Q: The target is nucleoside 2-deoxyribosyltransferase from Actinomycetes: MMTTIFVAAPKPRTWPLTLDQFAARLGERWPQAEIFAHHAPVSDEDYLDFQLELEGMTRTASYYDRSNLILSDGDPEFWADTIVWFLGLLPAGADAVAMVEVNPEYTAPIPPGADAETIRTLLDGLAEAE

The starting design is a 75-residue minibinder: RRREYRESYRLYEEVFREELRGFPRERYRHLYRAFRAEFLPAIYYGGRYEFSRSEFRDILRRVIDEDDRYRRRFR

Here is the predicted structure of the unmutated complex.
Amino acid sequence: MMTTIFVAAPKPRTWPLTLDQFAARLGERWPQAEIFAHHAPVSDEDYLDFQLELEGMTRTASYYDRSNLILSDGDPEFWADTIVWFLGLLPAGADAVAMVEVNPEYTAPIPPGADAETIRTLLDGLAEAE
Amino acid sequence: RRREYRESYRLYEEVFREELRGFPRERYRHLYRAFRAEFLPAIYYGGRYEFSRSEFRDILRRVIDEDDRYRRRFR
Repeated sequence: MMTTIFVAAPKPRTWPLTLDQFAARLGERWPQAEIFAHHAPVSDEDYLDFQLELEGMTRTASYYDRSNLILSDGDPEFWADTIVWFLGLLPAGADAVAMVEVNPEYTAPIPPGADAETIRTLLDGLAEAE
Repeated sequence: RRREYRESYRLYEEVFREELRGFPRERYRHLYRAFRAEFLPAIYYGGRYEFSRSEFRDILRRVIDEDDRYRRRFR
């Protein structure tokens, strides 16, 4: 099932990962990624919008300074490896929660050291929760 | 809560289509993501599941205005 996936630092915590640091790590993993700087006028936050070529397809995502990653144009199976990579950029023990847009009243902490299968199963479960 | 969000989601899509009628395809896709991104933090951090049509319209117009001023390649 395709939905927007939201991976966030749980309030009131933030991550130390800045936009500049995120962009550098993104460029290491995907040298051809196109990255654009934006400002969100309602939340008054800066973010990066970026495009990745994964499995022969262009996919889009956003990273907000020290606070969250938003993944579009895919499903949990597609994005799970990218989420594992992203969590590896955070310090050991950093908290992260997941939410999916189609079912946003249900959130879940991401277990420390979660692999791609754990992430996929967690997100599928969130999408189907009742 | 899930029902409340689904009702707001329908308004979200209606407002988006109304306000962006005739926009170029690439700009439409970008604005769709930027518009959605304003709401996901509000839902998670603020606990909001219900939004009015006028709120969606106001937020979308602010997103469009910002996009008109500040789209710039970071690298």

Where do they meet?

A: Across the target's strands and neighbouring loops. The binder's second helix covers a hydrophobic patch around target Phe6, Tyr64 and Met99. Its first helix meets the acidic loop bearing target Glu101 and Glu105, and its third runs beside target Phe36 through Val42. All structures here, and all gains, losses and ties, are computed estimates rather than measurements.

Q: The first trial swaps binder Tyr49→Phe, in a loop resting against target Pro104 and Glu105. What happens?

A: Predicted binding is essentially unchanged. Phe49 keeps no lasting contact, suggesting that this loop position contributes little. The starting design remains the incumbent, the best so far, on which the next trial builds.

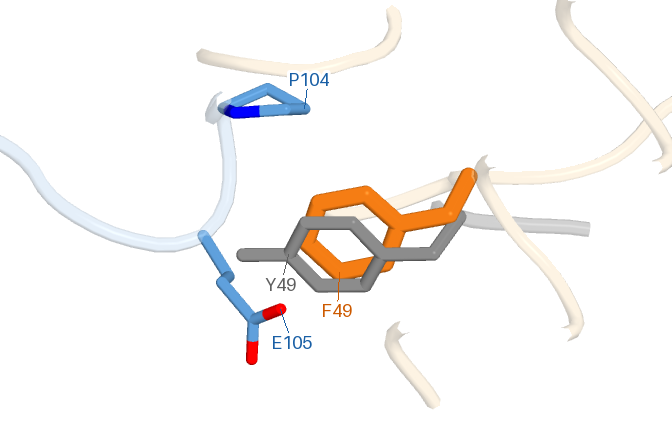
Binder Tyr49→Phe is shown with the old side chain gray, the new one orange, and target Pro104 and Glu105 blue. Dashes in these pictures mark polar contacts in a single prediction; the text counts only contacts that most of the models share.

Q: Next come Arg2→His, Arg36→Lys, Pro41→Met and Tyr70→Trp. Arg2 hydrogen-bonds to target Glu105 and Ala129, and Arg36 to target Thr4 while pairing with Glu101. Binder Pro41 sits on target Phe6, and Tyr70 grazes target Ala37.

A: Predicted affinity rises sharply, and this becomes the incumbent. Met41 spans target Phe6, Ser43 and Tyr64. Trp70 lies against target Phe36 and His38 and hydrogen-bonds to the Ala37 backbone. His2 meets target Glu105 and Tyr106, while Lys36 keeps the salt bridge. Broader packing by Met41 and Trp70 is a plausible cause, but no swap is isolated.

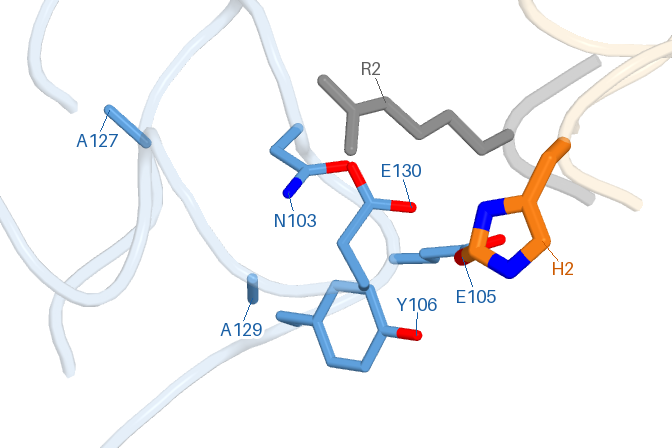
Binder Arg2→His appears near target Asn103, Glu105, Tyr106 and Ala129.

Q: What about Tyr5→Phe, Tyr9→Gln, Ala34→His and Glu66→Pro? Both first-helix tyrosines hydrogen-bond to target Glu101, Ala34 just reaches target Tyr47, and Glu66 lies against target His39 and Pro41.

A: Computed binding goes down steeply. Both tyrosine hydrogen bonds disappear and Pro66 loses touch with the target, although His34 bonds to target Tyr47. The lost bonds may matter, and proline, lacking a backbone NH, may disturb the third helix.

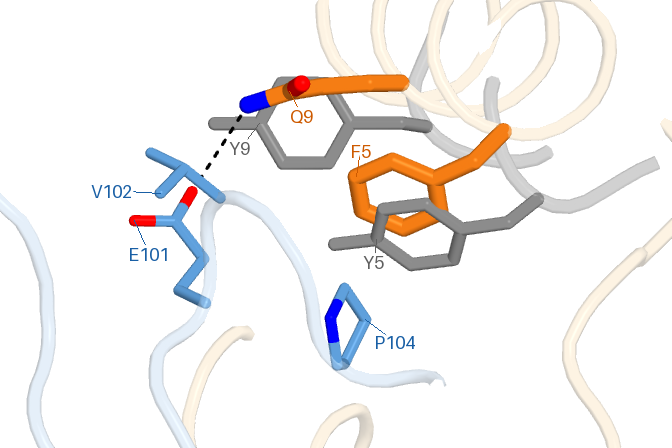
Binder Tyr5→Phe and Tyr9→Gln are shown with target Glu101, Val102 and Pro104.

Q: Now take His2→Arg, Tyr45→Phe, Tyr49→Phe and Trp70→Tyr. His2 and Tyr49 contact target Glu105, Tyr45 touches target Phe6 and hydrogen-bonds to Asn68, and Trp70 covers target Phe36 through His38.

A: Predicted affinity holds about level, so the incumbent stays. Arg2 bonds to target Asn103, Glu105 and Ala129, Phe45 moves to target Lys11, Phe49 meets target Pro104 and Glu105, and Tyr70 keeps only target His38. Unless effects cancel, neither His2 nor Trp70 is essential, which hints that Met41 or Lys36 matters more to the earlier gain.

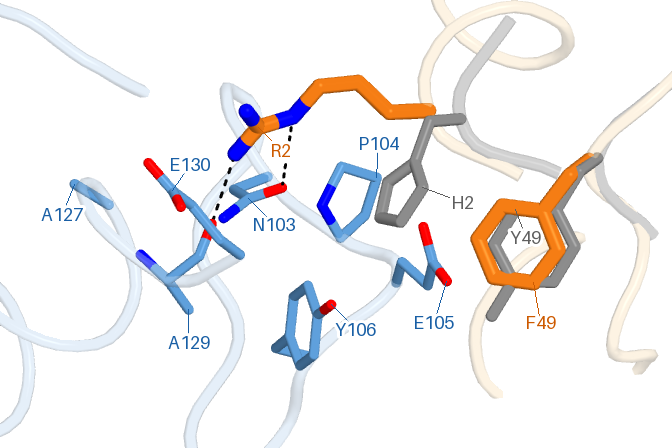
Binder His2→Arg and Tyr49→Phe appear with target Asn103, Pro104, Glu105 and Ala129.

Q: Arg62, on the third helix, leans on target Pro41 and Val42 and hydrogen-bonds to that proline's backbone. What does Arg62→Ala do?

A: It leaves computed binding about the same and is not kept. Ala62 retains only the contact with target Pro41. The lost hydrogen bond may be worth little, perhaps because water can replace it.

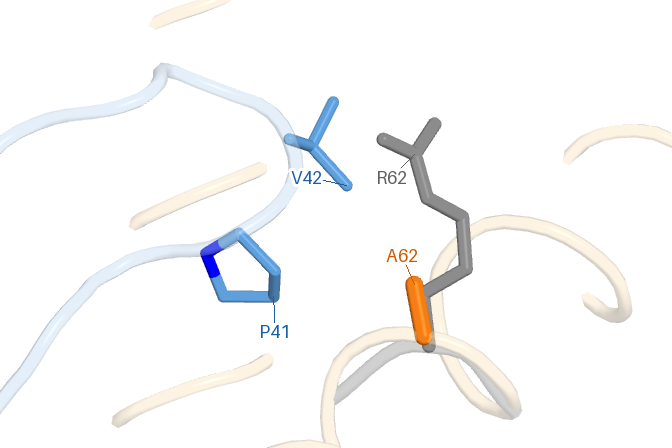
Binder Arg62→Ala is shown beside target Pro41 and Val42.

Q: And Glu66→His, one turn along, where the glutamate rests on target His39 and Pro41?

A: That is predicted to weaken binding. His66 touches the same residues, but Trp70 loses target Phe36 and its bond to Ala37, while binder Arg71 gains contacts nearby. The cost may therefore be indirect, through rearranged neighbours.

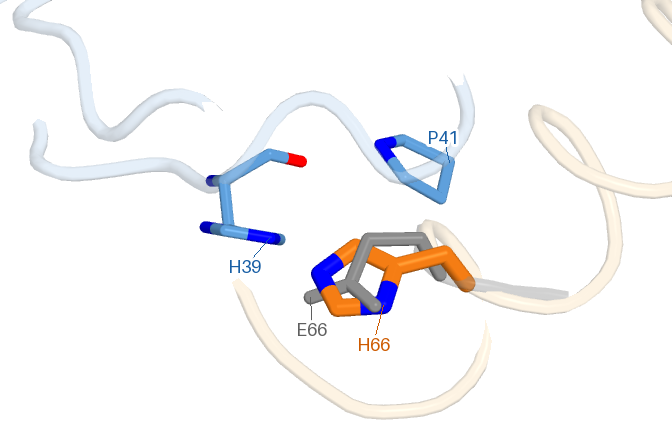
Binder Glu66→His is shown beside target His39 and Pro41.

Q: Ile59, on the same helix, touches target Val42. How does Ile59→Val fare?

A: Predicted binding is effectively unchanged, and Ile59 stays. Valine still reaches target Val42, so the extra carbon seems dispensable.

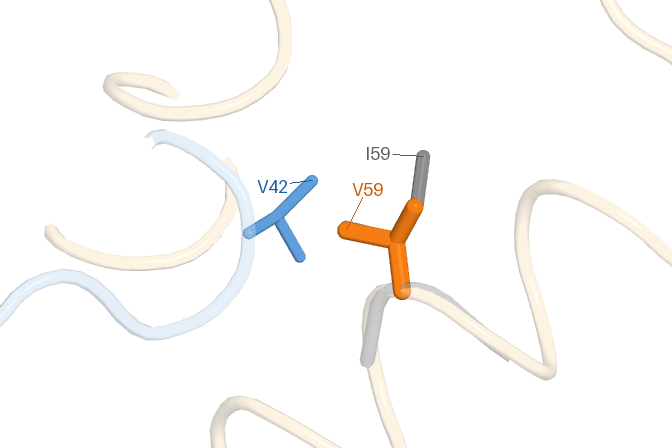
Binder Ile59→Val appears with target Val42.

Q: Consider Tyr5→Phe, Lys36→Asp, Glu38→Asp and Tyr45→Trp. Tyr5 and Lys36 engage target Glu101, Glu38 hydrogen-bonds to target Val42 and Ser43, and Tyr45 contacts target Phe6 and Asn68.

A: Together they are predicted to destabilize the complex greatly. The binder shifts, Phe5 loses the hydrogen bond, and Asp36 puts negative charge beside target Glu101. Asp38 keeps its loop bonds, and Trp45 moves to target Ala8, Ala9 and Lys11. Replacing a salt bridge with repulsion is a likely contributor.

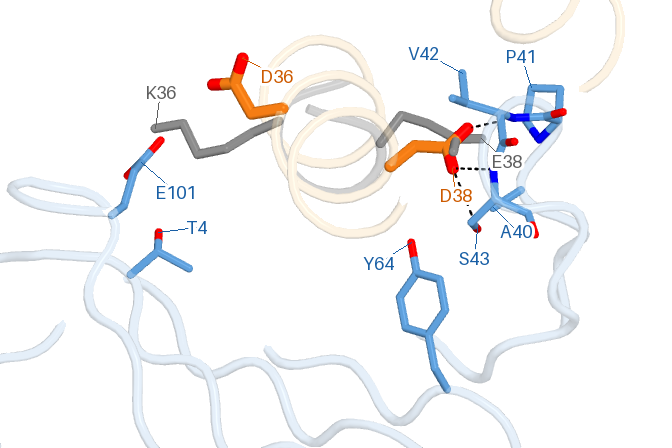
Binder Glu38→Asp and Lys36→Asp are shown with target Val42, Ser43 and Glu101.

Q: What of Tyr5→Phe, Tyr9→His, Tyr45→Gln and Glu66→Asp? Tyr5 and Tyr9 hold target Glu101, Tyr45 spans target Phe6 and Asn68, and Glu66 meets target His39 and Pro41.

A: Predicted affinity falls a long way. Neither Phe5 nor His9 hydrogen-bonds to target Glu101. Gln45 leaves target Phe6 to bond with target Lys11 and Glu45, and Asp66 bonds to target His38 and His39. These new polar contacts apparently cannot make up for the missing tyrosines.

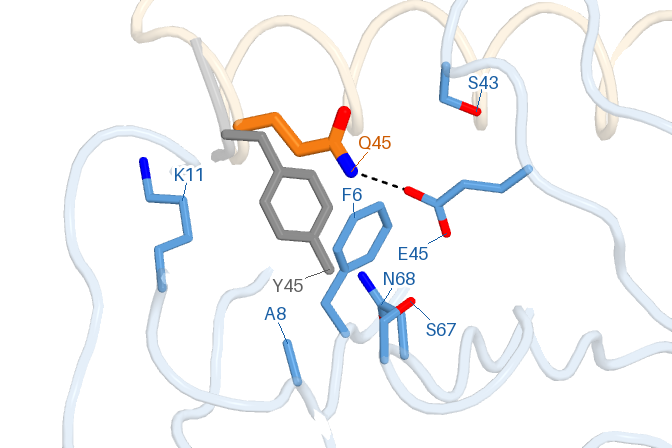
Binder Tyr45→Gln appears among target Phe6, Lys11, Glu45 and Asn68.

Q: Another trial combines Arg1→Thr, Ala37→Ile, Tyr45→Asn and Glu66→Pro. Arg1 brushes target Glu105, Ala37 sits on target Tyr64, Tyr45 on target Phe6, and Glu66 on target His39 and Pro41.

A: Predicted binding is greatly reduced. Thr1 stays peripheral and Ile37 adds target Ile70, but Asn45 trades the tyrosine's contacts for a bond to target Lys11, and Pro66 again disengages. Lost aromatic packing and a proline within a helix are both reasonable suspects.

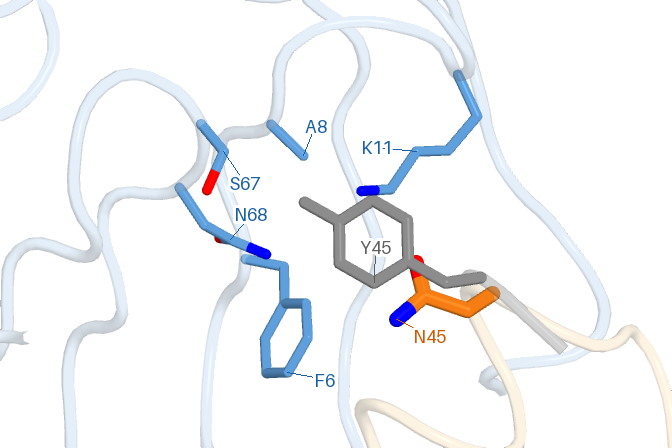
Binder Tyr45→Asn is shown with target Phe6, Lys11 and Asn68.

Q: How about Arg1→Tyr, Ala34→Trp, Tyr49→Lys and Ile59→Leu? Arg1 skims target Glu105 and Ala34 target Tyr47, while Tyr49 rests on target Glu105 and Ile59 on target Val42.

A: This set is predicted to weaken binding severely. Tyr1 meets target Glu105, Leu59 keeps target Val42, and Lys49 has no stable partner. Trp34 presses against target Ala40, Pro41 and Tyr47, while binder Glu38 and Tyr44 lose bonds to the target backbone. Its bulk may unsettle the fit, though the swaps cannot be separated.

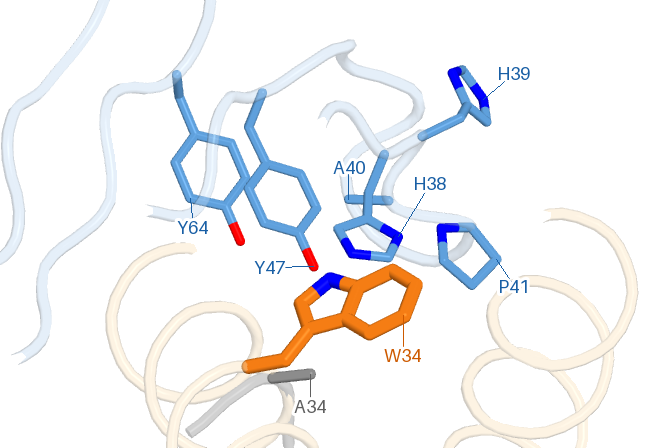
Binder Ala34→Trp appears beside target Ala40, Pro41 and Tyr47.

Q: Next are Arg33→Phe, Leu40→Phe, Ile43→Thr and Ile59→Leu. Arg33 forms a salt bridge with target Asp49, Leu40 nestles among target Thr4, Met99 and Glu101, and the isoleucines touch target Pro104 and Val42, respectively.

A: There is a large fall in predicted affinity. Phe33 spreads over target Thr60, Ser62 and Ile70 but cannot pair with a charge. Phe40 meets target Phe6 and Met99, Thr43 loses contact, and Leu59 keeps it. Binder Met41 and Tyr44 both leave target Phe6, so Phe40 may be crowding them out.

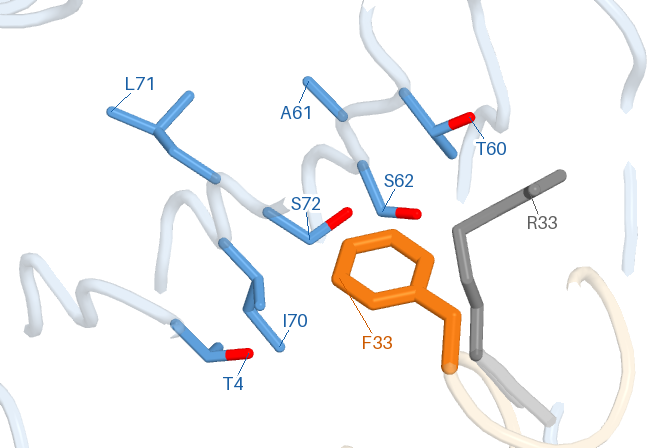
Binder Arg33→Phe is shown with target Thr60, Ser62, Ile70 and Ser72.

Q: And Ala34→Phe, Leu40→Trp, Tyr45→Asp and Glu66→Leu? The old residues lie by target Tyr47, Met99, Phe6 and His39, in that order.

A: Computed binding goes down heavily. The binder cannot be placed reliably, so its new contacts are unknown. Extra bulk and a charge at the hydrophobic patch could be responsible, but that is only chemical inference.

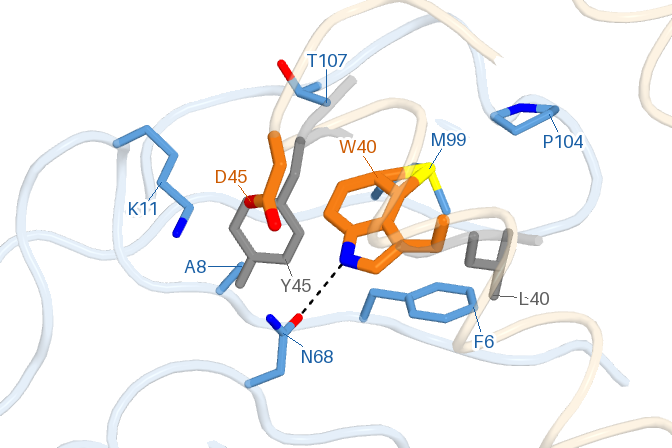
Binder Leu40→Trp and Tyr45→Asp are drawn with target Phe6, Asn68 and Met99.

Q: His2 hydrogen-bonds to target Glu105 and touches target Tyr106. What follows from His2→Tyr?

A: Predicted affinity hardly moves, and the incumbent stands. Tyr2 makes no persistent contact, again suggesting that this position carries little.

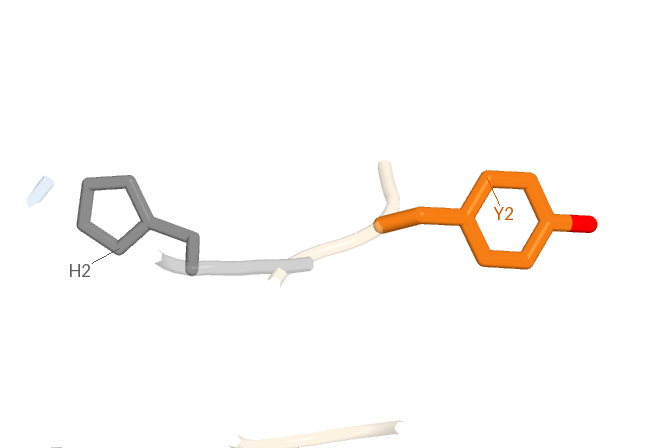
Binder His2→Tyr is shown with the old binder overlaid on the new pose and no target residue near enough to draw.

Q: Then come Arg1→Met, Arg33→Lys, Glu38→Asp and Leu40→Tyr. Arg1 grazes target Glu105, Arg33 pairs with target Asp49, Glu38 bonds to target Val42 and Ser43, and Leu40 contacts target Thr4, Met99 and Glu101.

A: The combination is predicted to destabilize the complex substantially. The binder changes position, Met1 is free of the target, Lys33 pairs with target Asp73 instead, and Tyr40 touches only target Phe6. Asp38 preserves its bonds. A ring may fit poorly at binder position 40, though the altered salt bridge could also count.

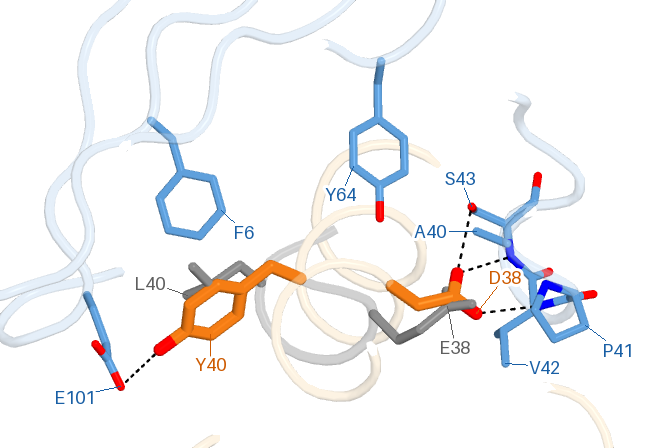
Binder Glu38→Asp and Leu40→Tyr appear with target Phe6, Val42, Ser43 and Glu101.

Q: Tyr12, on the first helix, has no regular contact with the target. What does Tyr12→Phe do?

A: Predicted binding is improved, making this the incumbent. Phe12 also stays clear of the target, so the contacts do not explain the gain. Removing the hydroxyl might help the binder's own packing.

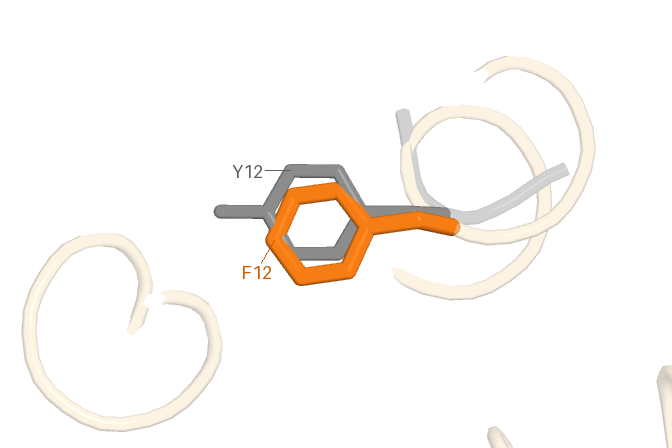
Binder Tyr12→Phe is shown with no target residue close enough to draw.

Q: And Arg1→Ser, where the arginine only skims target Glu105?

A: Computed binding stays about level, and the swap is not kept. Ser1 hydrogen-bonds to target Glu105 through its own backbone, which probably adds little at a chain end.

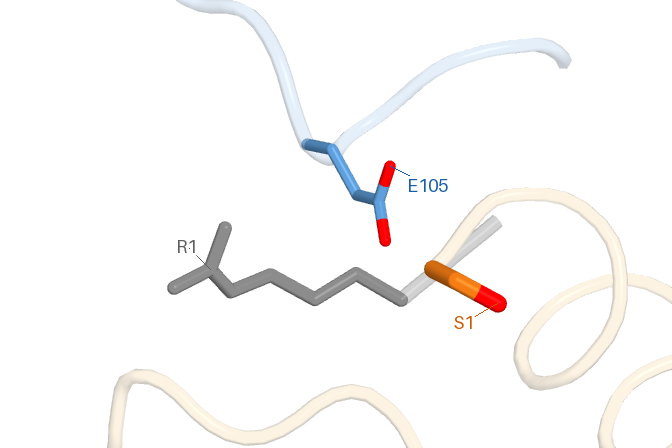
Binder Arg1→Ser appears beside target Glu105.

Q: Which design is best overall?

A: The one carrying Arg2→His, Tyr12→Phe, Arg36→Lys, Pro41→Met and Tyr70→Trp. Its interface is modelled confidently, and its predicted binding is greatly improved over the start. Its sequence is: RHREYRESYRLFEEVFREELRGFPRERYRHLYRAFKAEFLMAIYYGGRYEFSRSEFRDILRRVIDEDDRWRRRFR

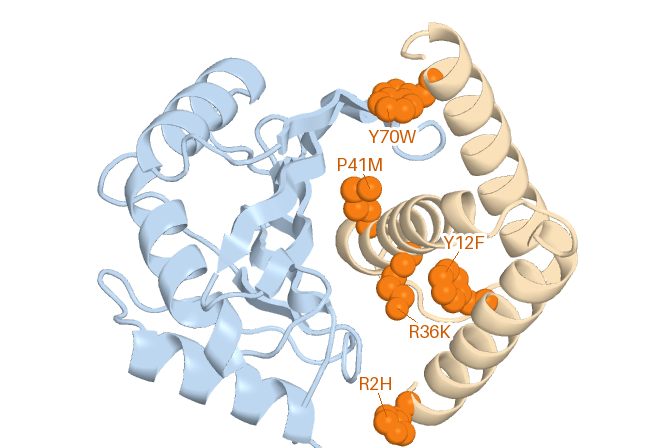
The whole final complex shows the target pale blue, the binder pale orange, and side chains that differ from the start as orange spheres.

Q: What does this target want from a binder?

A: The predictions favor a hydrophobic second helix over target Phe6, Tyr64 and Met99, with medium-sized Leu40, flexible Met41, and aromatic Tyr44 and Tyr45. Phenylalanine seems tolerated at 45, and Tyr44's role rests on its contacts alone.

Around that patch they favor matched polar groups: Arg33 against target Asp49, and Lys36 plus the hydroxyls of Tyr5 and Tyr9 around target Glu101. Glu38 holds the target's Val42 and Ser43, while Glu66 is preferred to histidine on the third helix, where Trp70 adds aromatic packing. Phe12 helps from outside the interface. Binder positions 1, 2, 49, 59 and 62 tolerate the single swaps tried.

On the binder, the predictions disfavor rings at 34 or 40, negative charge at 36, polar nonaromatic residues at 45, and proline at 66. Those warnings come from combined swaps, so each is tentative.